Designing a minibinder against Leptospira TsaB

The target was TsaB from Leptospira, the dimerization subunit of the tRNA threonylcarbamoyltransferase complex.

Target sequence: MKVLFFDATQDWIHVSATILSSEKPGESIYEFKEYCPKESSFRLVEEIQKALQSTGWGKPDRIFVLTGPGSFTGIRITVTTARNLSQLWQIPCLGMDTIEAYCKYFSQTKNKKSTFVCLDGKQKKHYFGHLTEGNYSGTFDWTSAKIEEYLKNLQKEDVCFVYSGETNVQFYKEMIKIEETLPESMPILETKKDTILRADLKTSNYSLLLPNYIRGTYLETNTA

Starting minibinder sequence: MSEDLRRRIVRVIRRLAREWIGEDLDDDEDVEEYIEEMYNGDDDDNNDGRRFIRKMVRLIMDV

Predicted complex (target, then binder):
């Protein structure tokens, strides 16, 4: 099954083409990822075009994207592109929370009991979540102070802490700046393999793919 | 190109023009002229919505 993956919800661009099957590990055919602040959103479609040209795919069988949280423009472009290509090609499209995807990716690749992901959300806030022994916390939009308070009573051993931009959290032995170690798509896709393979236009129609803005607009009254 | 594919292309581009730059392309001929304009145009547009639509048109129309 041909799966086109893409994401521009953060300050990096990620496009991949993967063959998924029910009985064997996924096969990576094309992988492009690049830290490109300010331009990731506007390069996404061009990089998708390059991926399709490189693979010789006329169209994929599935589209899978990260839906946020992240930059408003990046989420909008990522989701709009996925929805319109899904409608054009008449194929299912699916999405995943960005923080959950990275928690699952680093949990698998770093083999730690707990994985924390803390991405820069601007305005002195961060998009935050963690996976501990297979249990995902949910995705939060918290200040650094609230994150530090949350962490202070938790176990500090056997932890992978993943961040973007700058962080005040410095007490974990394994700290990863995600811009310097951009994830591969295949481990993310494998976490949703059964859902991707079973998808059809009834359950994964383009109109069901929604952006995850989490912070909302001017009406959001989040507390620190 | 099949007529079904042509109609889906027209629908996608009409929607993008409305939603991203506020242009209403009422006739299918207007959309087809817009597609040609976007496909052949310059990549250094100073309108972010037009820049996005141009890349979408090029992706959709290229083999």
């Amino acid at each position: 099954m041909k799966v086109l993956f893409f994401d521009a919800t953060q300050d990096w661009i990620h496009v991949s083409a993967t063959i998924l099957s029910s009985e064997k590990p996924g096969e990576s055919i094309y992988e492009f990822k690049e830290y490109c602040p300010k331009e990731s959103s506007f390069r996404l479609v061009e990089e998708i075009q390059k991926a399709l040209q490189s693979t010789g795919w006329g169209k994929p069988d599935r589209i899978f994207v990260l839906t946020g949280p992240g930059s408003f423009t990046g989420i909008r472009i990522t989701v709009t592109t996925a929805r319109n290509l899904s409608q054009l090609w008449q194929i299912p499209c699916l999405g995943m929370d960005t923080i959950e995807a990275y928690c699952k990716y680093f949990s698998q690749t770093k083999n730690k009991k707990s994985t924390f992901v803390c991405l820069d959300g601007k305005q002195k806030k961060h998009y935050f979540g963690h996976l501990t022994e297979g249990n995902y916390s949910g995705t939060f939009d918290w200040t650094s102070a609230k994150i530090e308070e949350y962490l202070k009573n938790l176990q500090k051993e056997d932890v992978c802490f993943v961040y973007s931009g700058e962080t005040n959290v410095q007490f974990y032995k394994e700290m990863i700046k995600i811009e310097e170690t951009l994830p591969e798509s295949m481990p993310i896709l494998e976490t949703k393999k059964d859902t991707i393979l079973r998808a059809d236009l009834k359950t994964s129609n383009y109109s069901l793919l929604l952006p995850n803005y989490i912070r909302g607009t001017y009406l959001e009254t989040n507390t620190a | 190109m099949s007529e079904d594919l042509r109609r889906r292309i027209v629908r996608v581009i009409r929607r993008l023009a409305r939603e991203w730059i506020g242009e209403d392309l009422d006739d299918d001929e207007d959309v087809e002229e817009y597609i040609e304009e976007m496909y052949n145009g310059d990549d250094d547009d100073n309108n972010d919505g037009r820049r996005f639509i141009r890349k979408m048109v090029r992706l959709i129309m290229d083999v």

All the structures and outcomes that follow were computed, and none was measured in an experiment.

The first variant, R8E/D48N/L59M, ranked far lower than the starting design. In the binder's first helix, Arg8 had hydrogen-bonded to the target's Gln90 and to the backbone of its Leu88. Glutamate, shorter and oppositely charged, bonded to Gln87 instead. In the third helix, Asn48 and Met59 kept their predecessors' contacts, but nearby Met56 lost the target's Thr81 and Leu85. Either loss could have mattered.

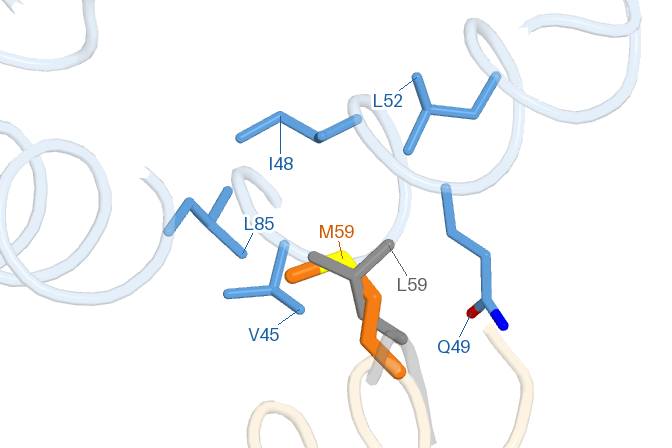
L59M beside target Val45, Ile48, Gln49 and Leu85, with the old side chain in gray, the new one in orange and the target's residues in blue. The close-ups each come from a single predicted structure, whose polar contacts are dashed; a bond that most other predictions lack is treated as absent in the text.

With L16R/M56F/R58V, the predicted effect was strongly negative, and the binder could not be placed reliably. Its Leu16 and Arg58 had only grazed the target, whereas Met56 had nestled among the target's Val45, Thr81 and Leu85. A rigid ring may not fit where flexible methionine did, although the new charge at position 16 was also a suspect.

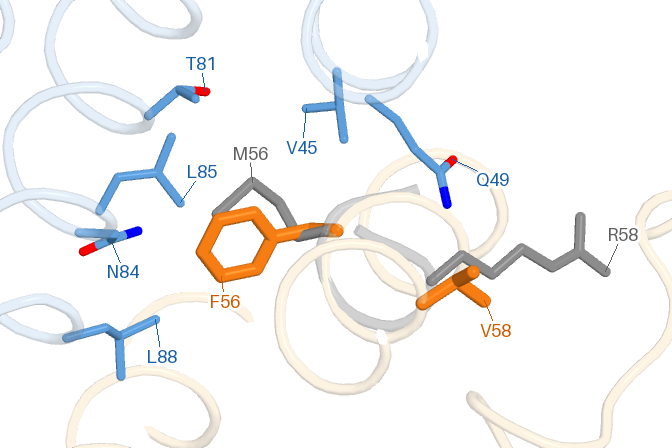
M56F and R58V with target Val45, Gln49, Thr81, Asn84, Leu85 and Leu88.

L5I/W20Y/I60Y ranked much worse, again without a dependable model of the complex. The binder's Trp20 had covered the target's Arg76, Ile77 and Thr80, and tyrosine offers a smaller, more polar surface. At position 60, tyrosine added bulk where isoleucine had rested against the target's Leu88. Leu5 had hardly reached the target, so the other mutations seemed likelier causes.

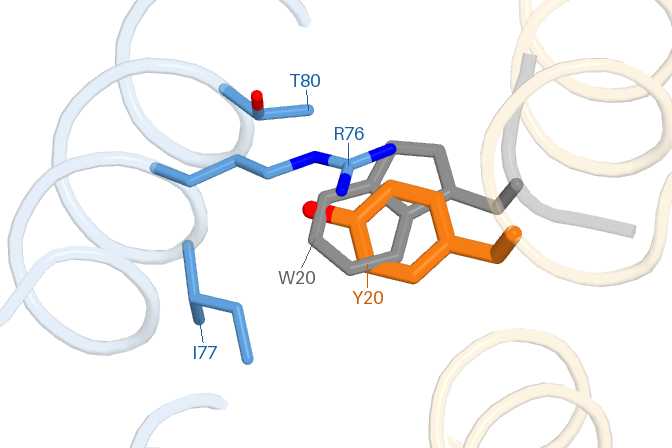
W20Y with target Arg76, Ile77 and Thr80.

Next came I9Y/L16T/K55I, which ranked far lower. Tyr9 kept little of Ile9's contact with the target's Leu88. Ile55 still touched the target's Val45 but could not make lysine's salt bridge to Glu46, and the binder's Phe52 and Met56 both lost Val45. Thr16 gained a hydrogen bond to the target's Asn84, apparently too little to make up for the poorer packing.

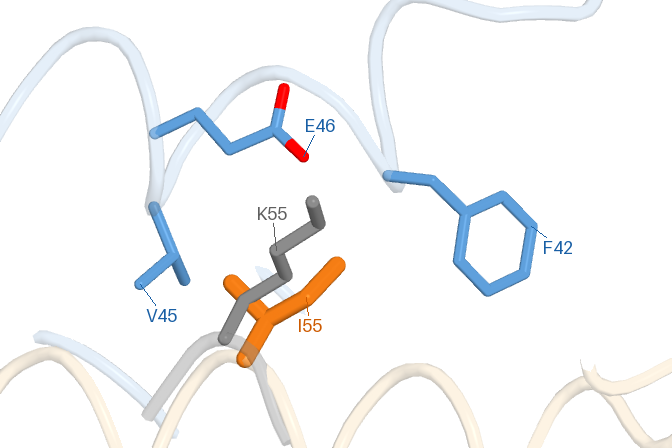
K55I with target Phe42, Val45 and Glu46.

The predicted effect of L16I/E19D/L59S was heavily negative, and the binding position became uncertain. The binder's Leu59 had filled a largely hydrophobic patch formed by the target's Val45, Ile48, Gln49 and Leu85, which small, polar serine would leave mostly uncovered. The other mutations were chemically milder, at a marginal contact (Leu16) and at a residue that bonded to the target's Arg76 through its backbone (Glu19).

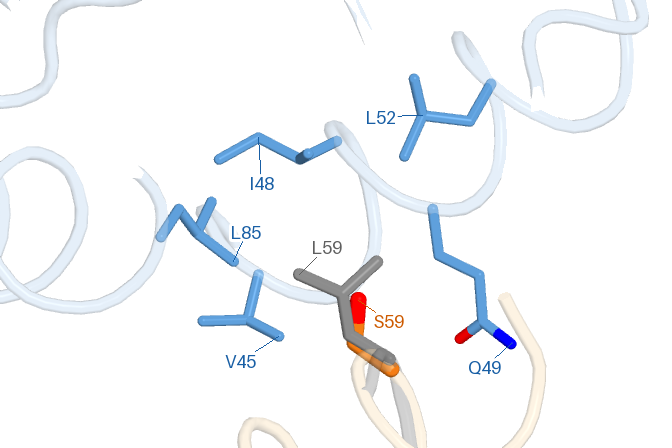
L59S with target Val45, Ile48, Gln49 and Leu85.

V12I/K55F/V63I ranked higher than the starting design. Val12 had touched the target's Asn84, and isoleucine, one carbon larger, also reached Gln87 and Leu88. Phe55 gave up the salt bridge but lay against the target's Val45 and Glu46. At the binder's tip, where valine had made no lasting contact, Ile63 met the target's Leu88 and Trp89. Broader hydrophobic coverage probably explained the gain, though no single mutation could be credited. This became the best design so far, and the next variants were built on it.

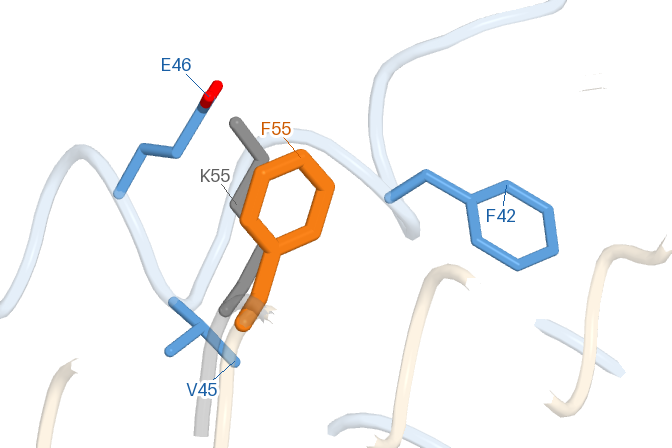
K55F with target Phe42, Val45 and Glu46.

M56Y/I60Y/D62H ranked far worse than that design and yielded no trustworthy complex. It put large rings where the binder's Met56 had met the target's Val45, Thr81 and Asn84, and where Ile60 had met Leu88. It also removed Asp62, which had hydrogen-bonded to the target's Gln49. Together with the earlier aromatic mutations at 56 and 60, this suggested limited room along that face of the third helix.

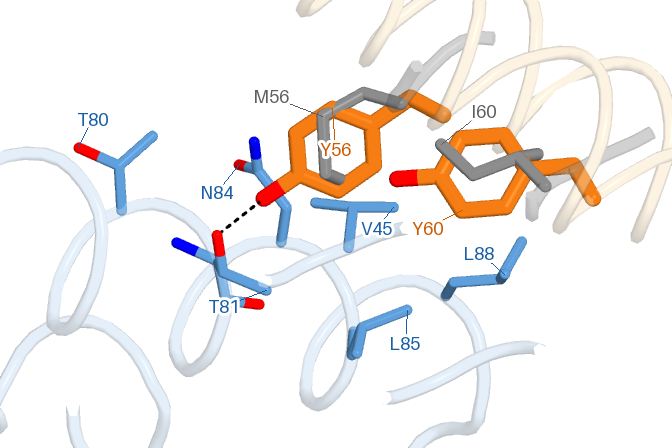
M56Y and I60Y with target Val45, Thr81, Asn84, Leu85 and Leu88.

For R11H/I12S/F52Q, the predicted effect was sharply negative. Position 11 remained peripheral. Ser12 hydrogen-bonded to the target's Asn84 but lost Gln87, while Gln52 bonded to the backbone of the target's Ser41 and left Ile77 and Thr80, which phenylalanine had covered. The binder's Arg15 and Glu19 also lost their hydrogen bonds. New polar contacts seemed a poor exchange for hydrophobic bulk here.

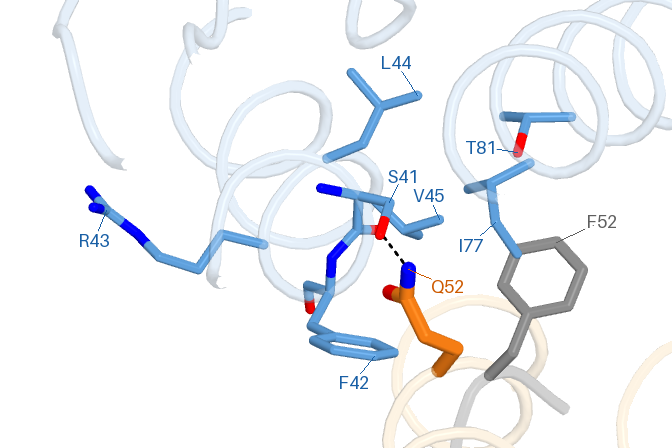
F52Q with target Ser41, Phe42, Val45 and Ile77.

I12E/R15I/L59N also ranked far lower, with no reliable placement. It brought a charge to where the binder's Ile12 had touched the target's Leu88, and a polar amide to where Leu59 had touched Val45 and Leu85. Burying such groups without partners is generally costly. Isoleucine also could not supply Arg15's hydrogen bonds to the target's Asn84 and Gln87.

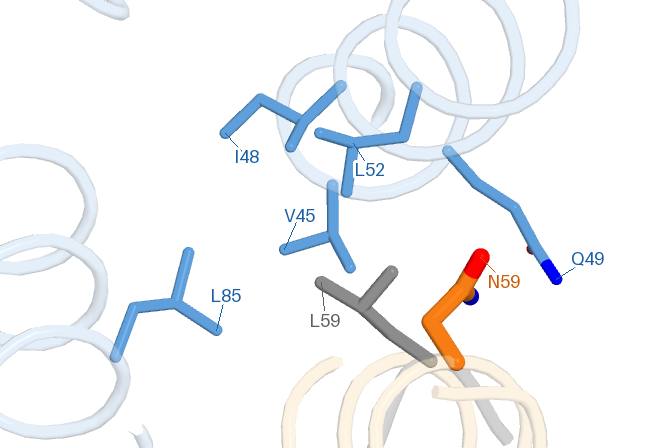
L59N, with the variant laid onto the earlier design's pose, beside target Val45, Ile48, Gln49 and Leu85.

R8W/I60V/I63L ranked much worse, and its docking was uncertain too. All three binder positions had contacted the target's Leu88. Tryptophan lacks the flexible, charged arm with which Arg8 had reached that residue's backbone, valine shortened the side chain at 60, and leucine reshaped the one beside the target's Trp89. The combined disturbance may have been too much for this end of the site.

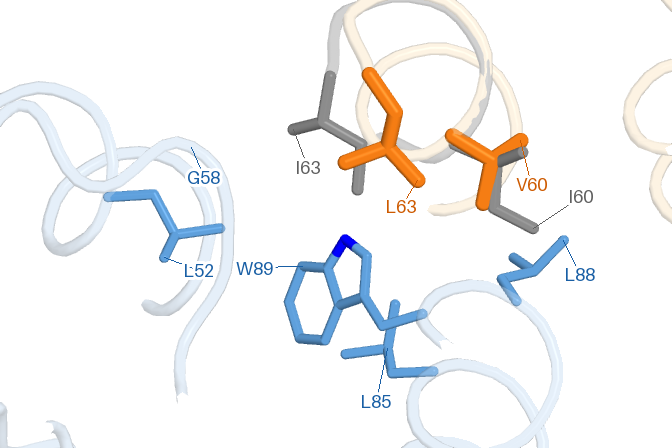
I60V and I63L with target Leu52, Leu85, Leu88 and Trp89.

The variant R8E/I12V/E19Q had a large negative predicted effect. Glu8 again bonded to the target's Gln87 in place of the Leu88 backbone. Val12 lost Gln87, and the binder's Ile9 and Ile63 both lost Leu88. Since Gln19 preserved the backbone bond to the target's Arg76, the contacts pointed mainly to a looser fit around Leu88.

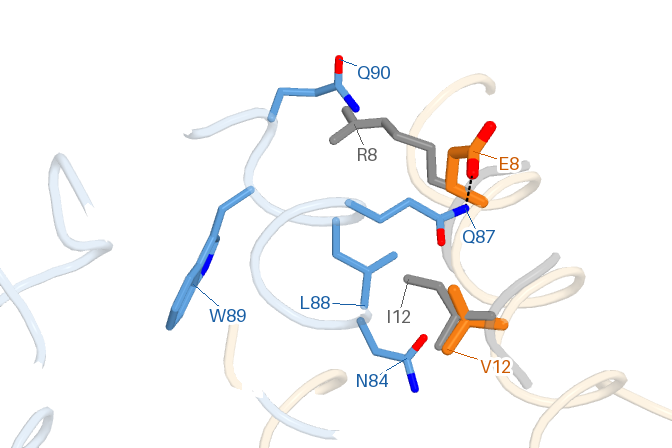
R8E and I12V with target Asn84, Gln87, Leu88 and Gln90.

R11E/R15V/D48L ranked about level with the best design so far and was not kept. Position 11 still only brushed the target, Val15 gave up arginine's hydrogen bonds to the target's Asn84 and Gln87, and Leu48 added the target's Thr73 to its contact with Phe42. Either those hydrogen bonds contributed little, or the other mutations offset their loss.

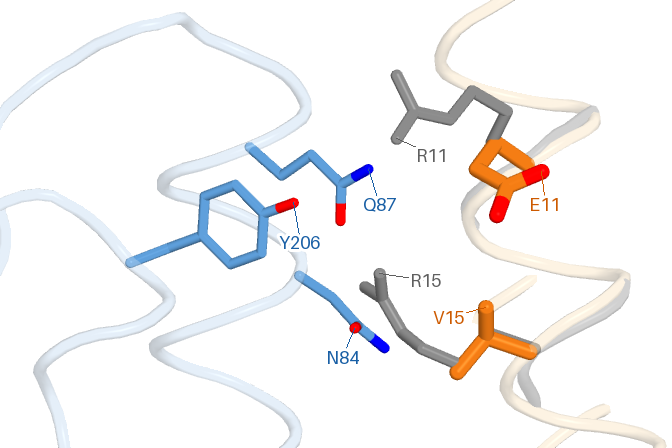
R11E and R15V with target Asn84, Gln87 and Tyr206.

R8M/E19K/L59V ranked far lower and gave no convincing arrangement on the target. Methionine cannot donate Arg8's hydrogen bond to the target's Leu88 backbone, and valine has less reach than leucine toward Val45 and Leu85. Lys19 also put a positive charge near the target's Arg76. Any of these could have contributed.

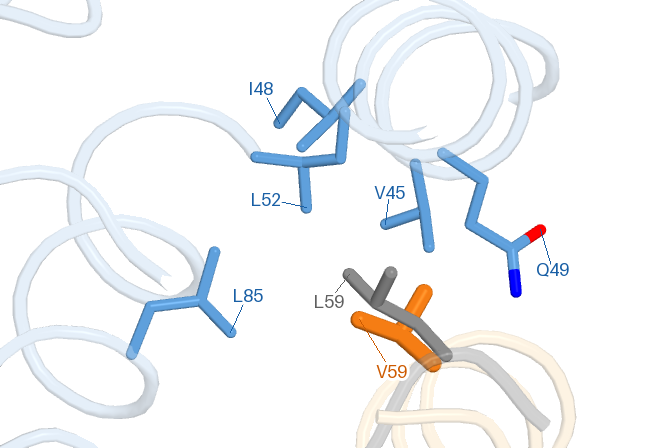
L59V with target Val45, Ile48, Gln49 and Leu85.

The predicted effect of R8Y/R11Y/L59M was strongly negative, with the complex again poorly defined. Tyrosine replaced both the hydrogen-bonding Arg8 and the peripheral Arg11. Methionine at 59 had kept leucine's target contacts in the first variant, which made the loss of Arg8 a plausible cause, though both variants changed both positions.

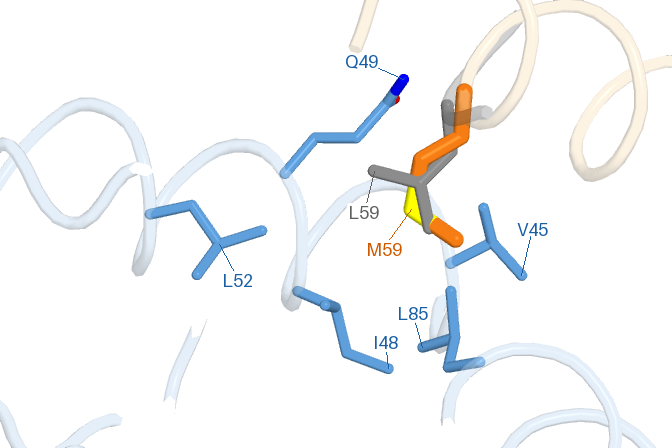
L59M with target Val45, Ile48, Gln49 and Leu85.

I12T/F55Y/I60L ranked far worse. Thr12 held on to the target's Asn84 but lost Gln87 and Leu88, while Tyr55 and Leu60 kept the partners of the residues they replaced. Elsewhere, the binder's Arg8 lost the target's Gln90, and Met56 lost Thr81. The smaller, more polar residue at 12 was the clearest suspect, though a cost from tyrosine's hydroxyl could not be excluded.

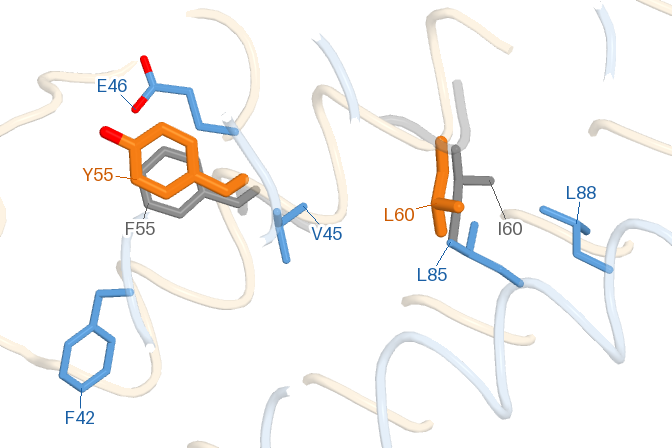
F55Y and I60L with target Phe42, Val45, Glu46, Leu85 and Leu88.

L5R/M56Q/I60L ranked better than the best design so far and replaced it. The long side chain of Arg5 lay against the target's Leu88, which leucine had scarcely reached. Gln56, similar in size to methionine, hydrogen-bonded to the target's Thr81 and Asn84, and Leu60 touched Asn84 as well as Leu88. The binder's Phe55 shifted from the target's Glu46 toward Ser41 and Phe42, while Phe52 lost Val45 and Asp48 lost Phe42. Glutamine probably suited its place because it found polar partners without adding bulk. I60L had now appeared in variants with opposite outcomes, so its own contribution remained unclear.

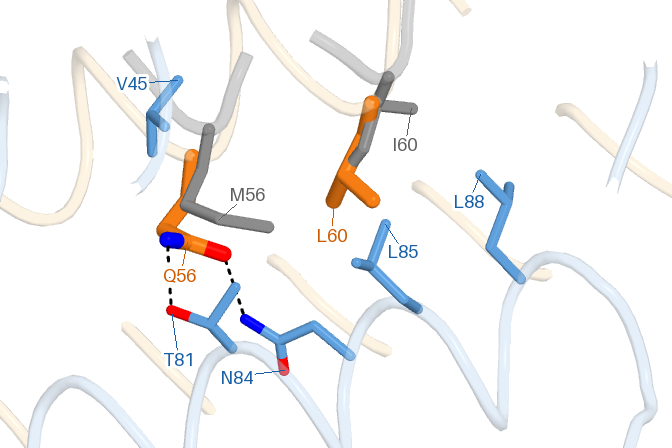
M56Q and I60L with target Val45, Thr81, Asn84, Leu85 and Leu88.

That variant was the best overall. It carried L5R/V12I/K55F/M56Q/I60L/V63I, ranked higher than the starting design and had a confidently predicted interface.

Final sequence: MSEDRRRRIVRIIRRLAREWIGEDLDDDEDVEEYIEEMYNGDDDDNNDGRRFIRFQVRLLMDI

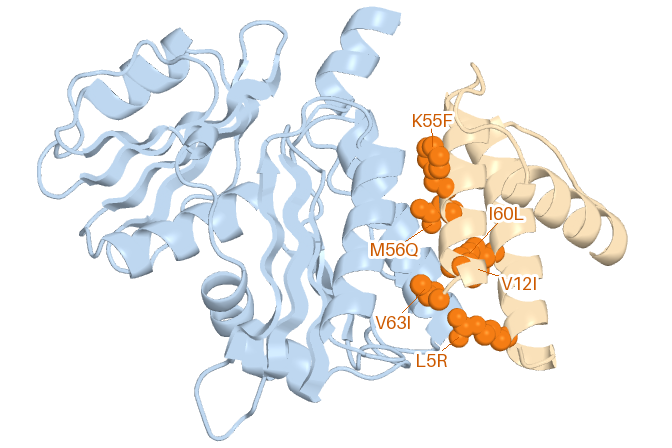
The whole final complex, with the target in pale blue, the binder in pale orange and the side chains that differ from the start as orange spheres.

Because mutations always came in groups, the lessons for single positions are inferences. The predictions favored a binder that surrounded the target's Leu88, with aliphatic side chains at 9, 12, 60 and 63 and arginines at 5 and 8, the latter bonding to the Leu88 backbone. They favored Leu59 against the target's Val45 and Leu85, Phe55 against Phe42 and Val45, and the rings of Trp20 and Phe52 over Ile77 and Thr80. Between these patches, glutamine at 56 matched the target's polar Thr81 and Asn84. The binder's Glu19 kept its backbone bond to the target's Arg76, and Arg51 its salt bridge to Glu39, while positions 11, 15 and 48 appeared more tolerant.

The predictions argued against replacing the binder's Arg8 or Leu59, against smaller or polar residues at 12, and against aromatic rings at 56 and 60. Overall, they favored close hydrophobic coverage, with hydrogen bonds added where the surrounding packing could largely be kept.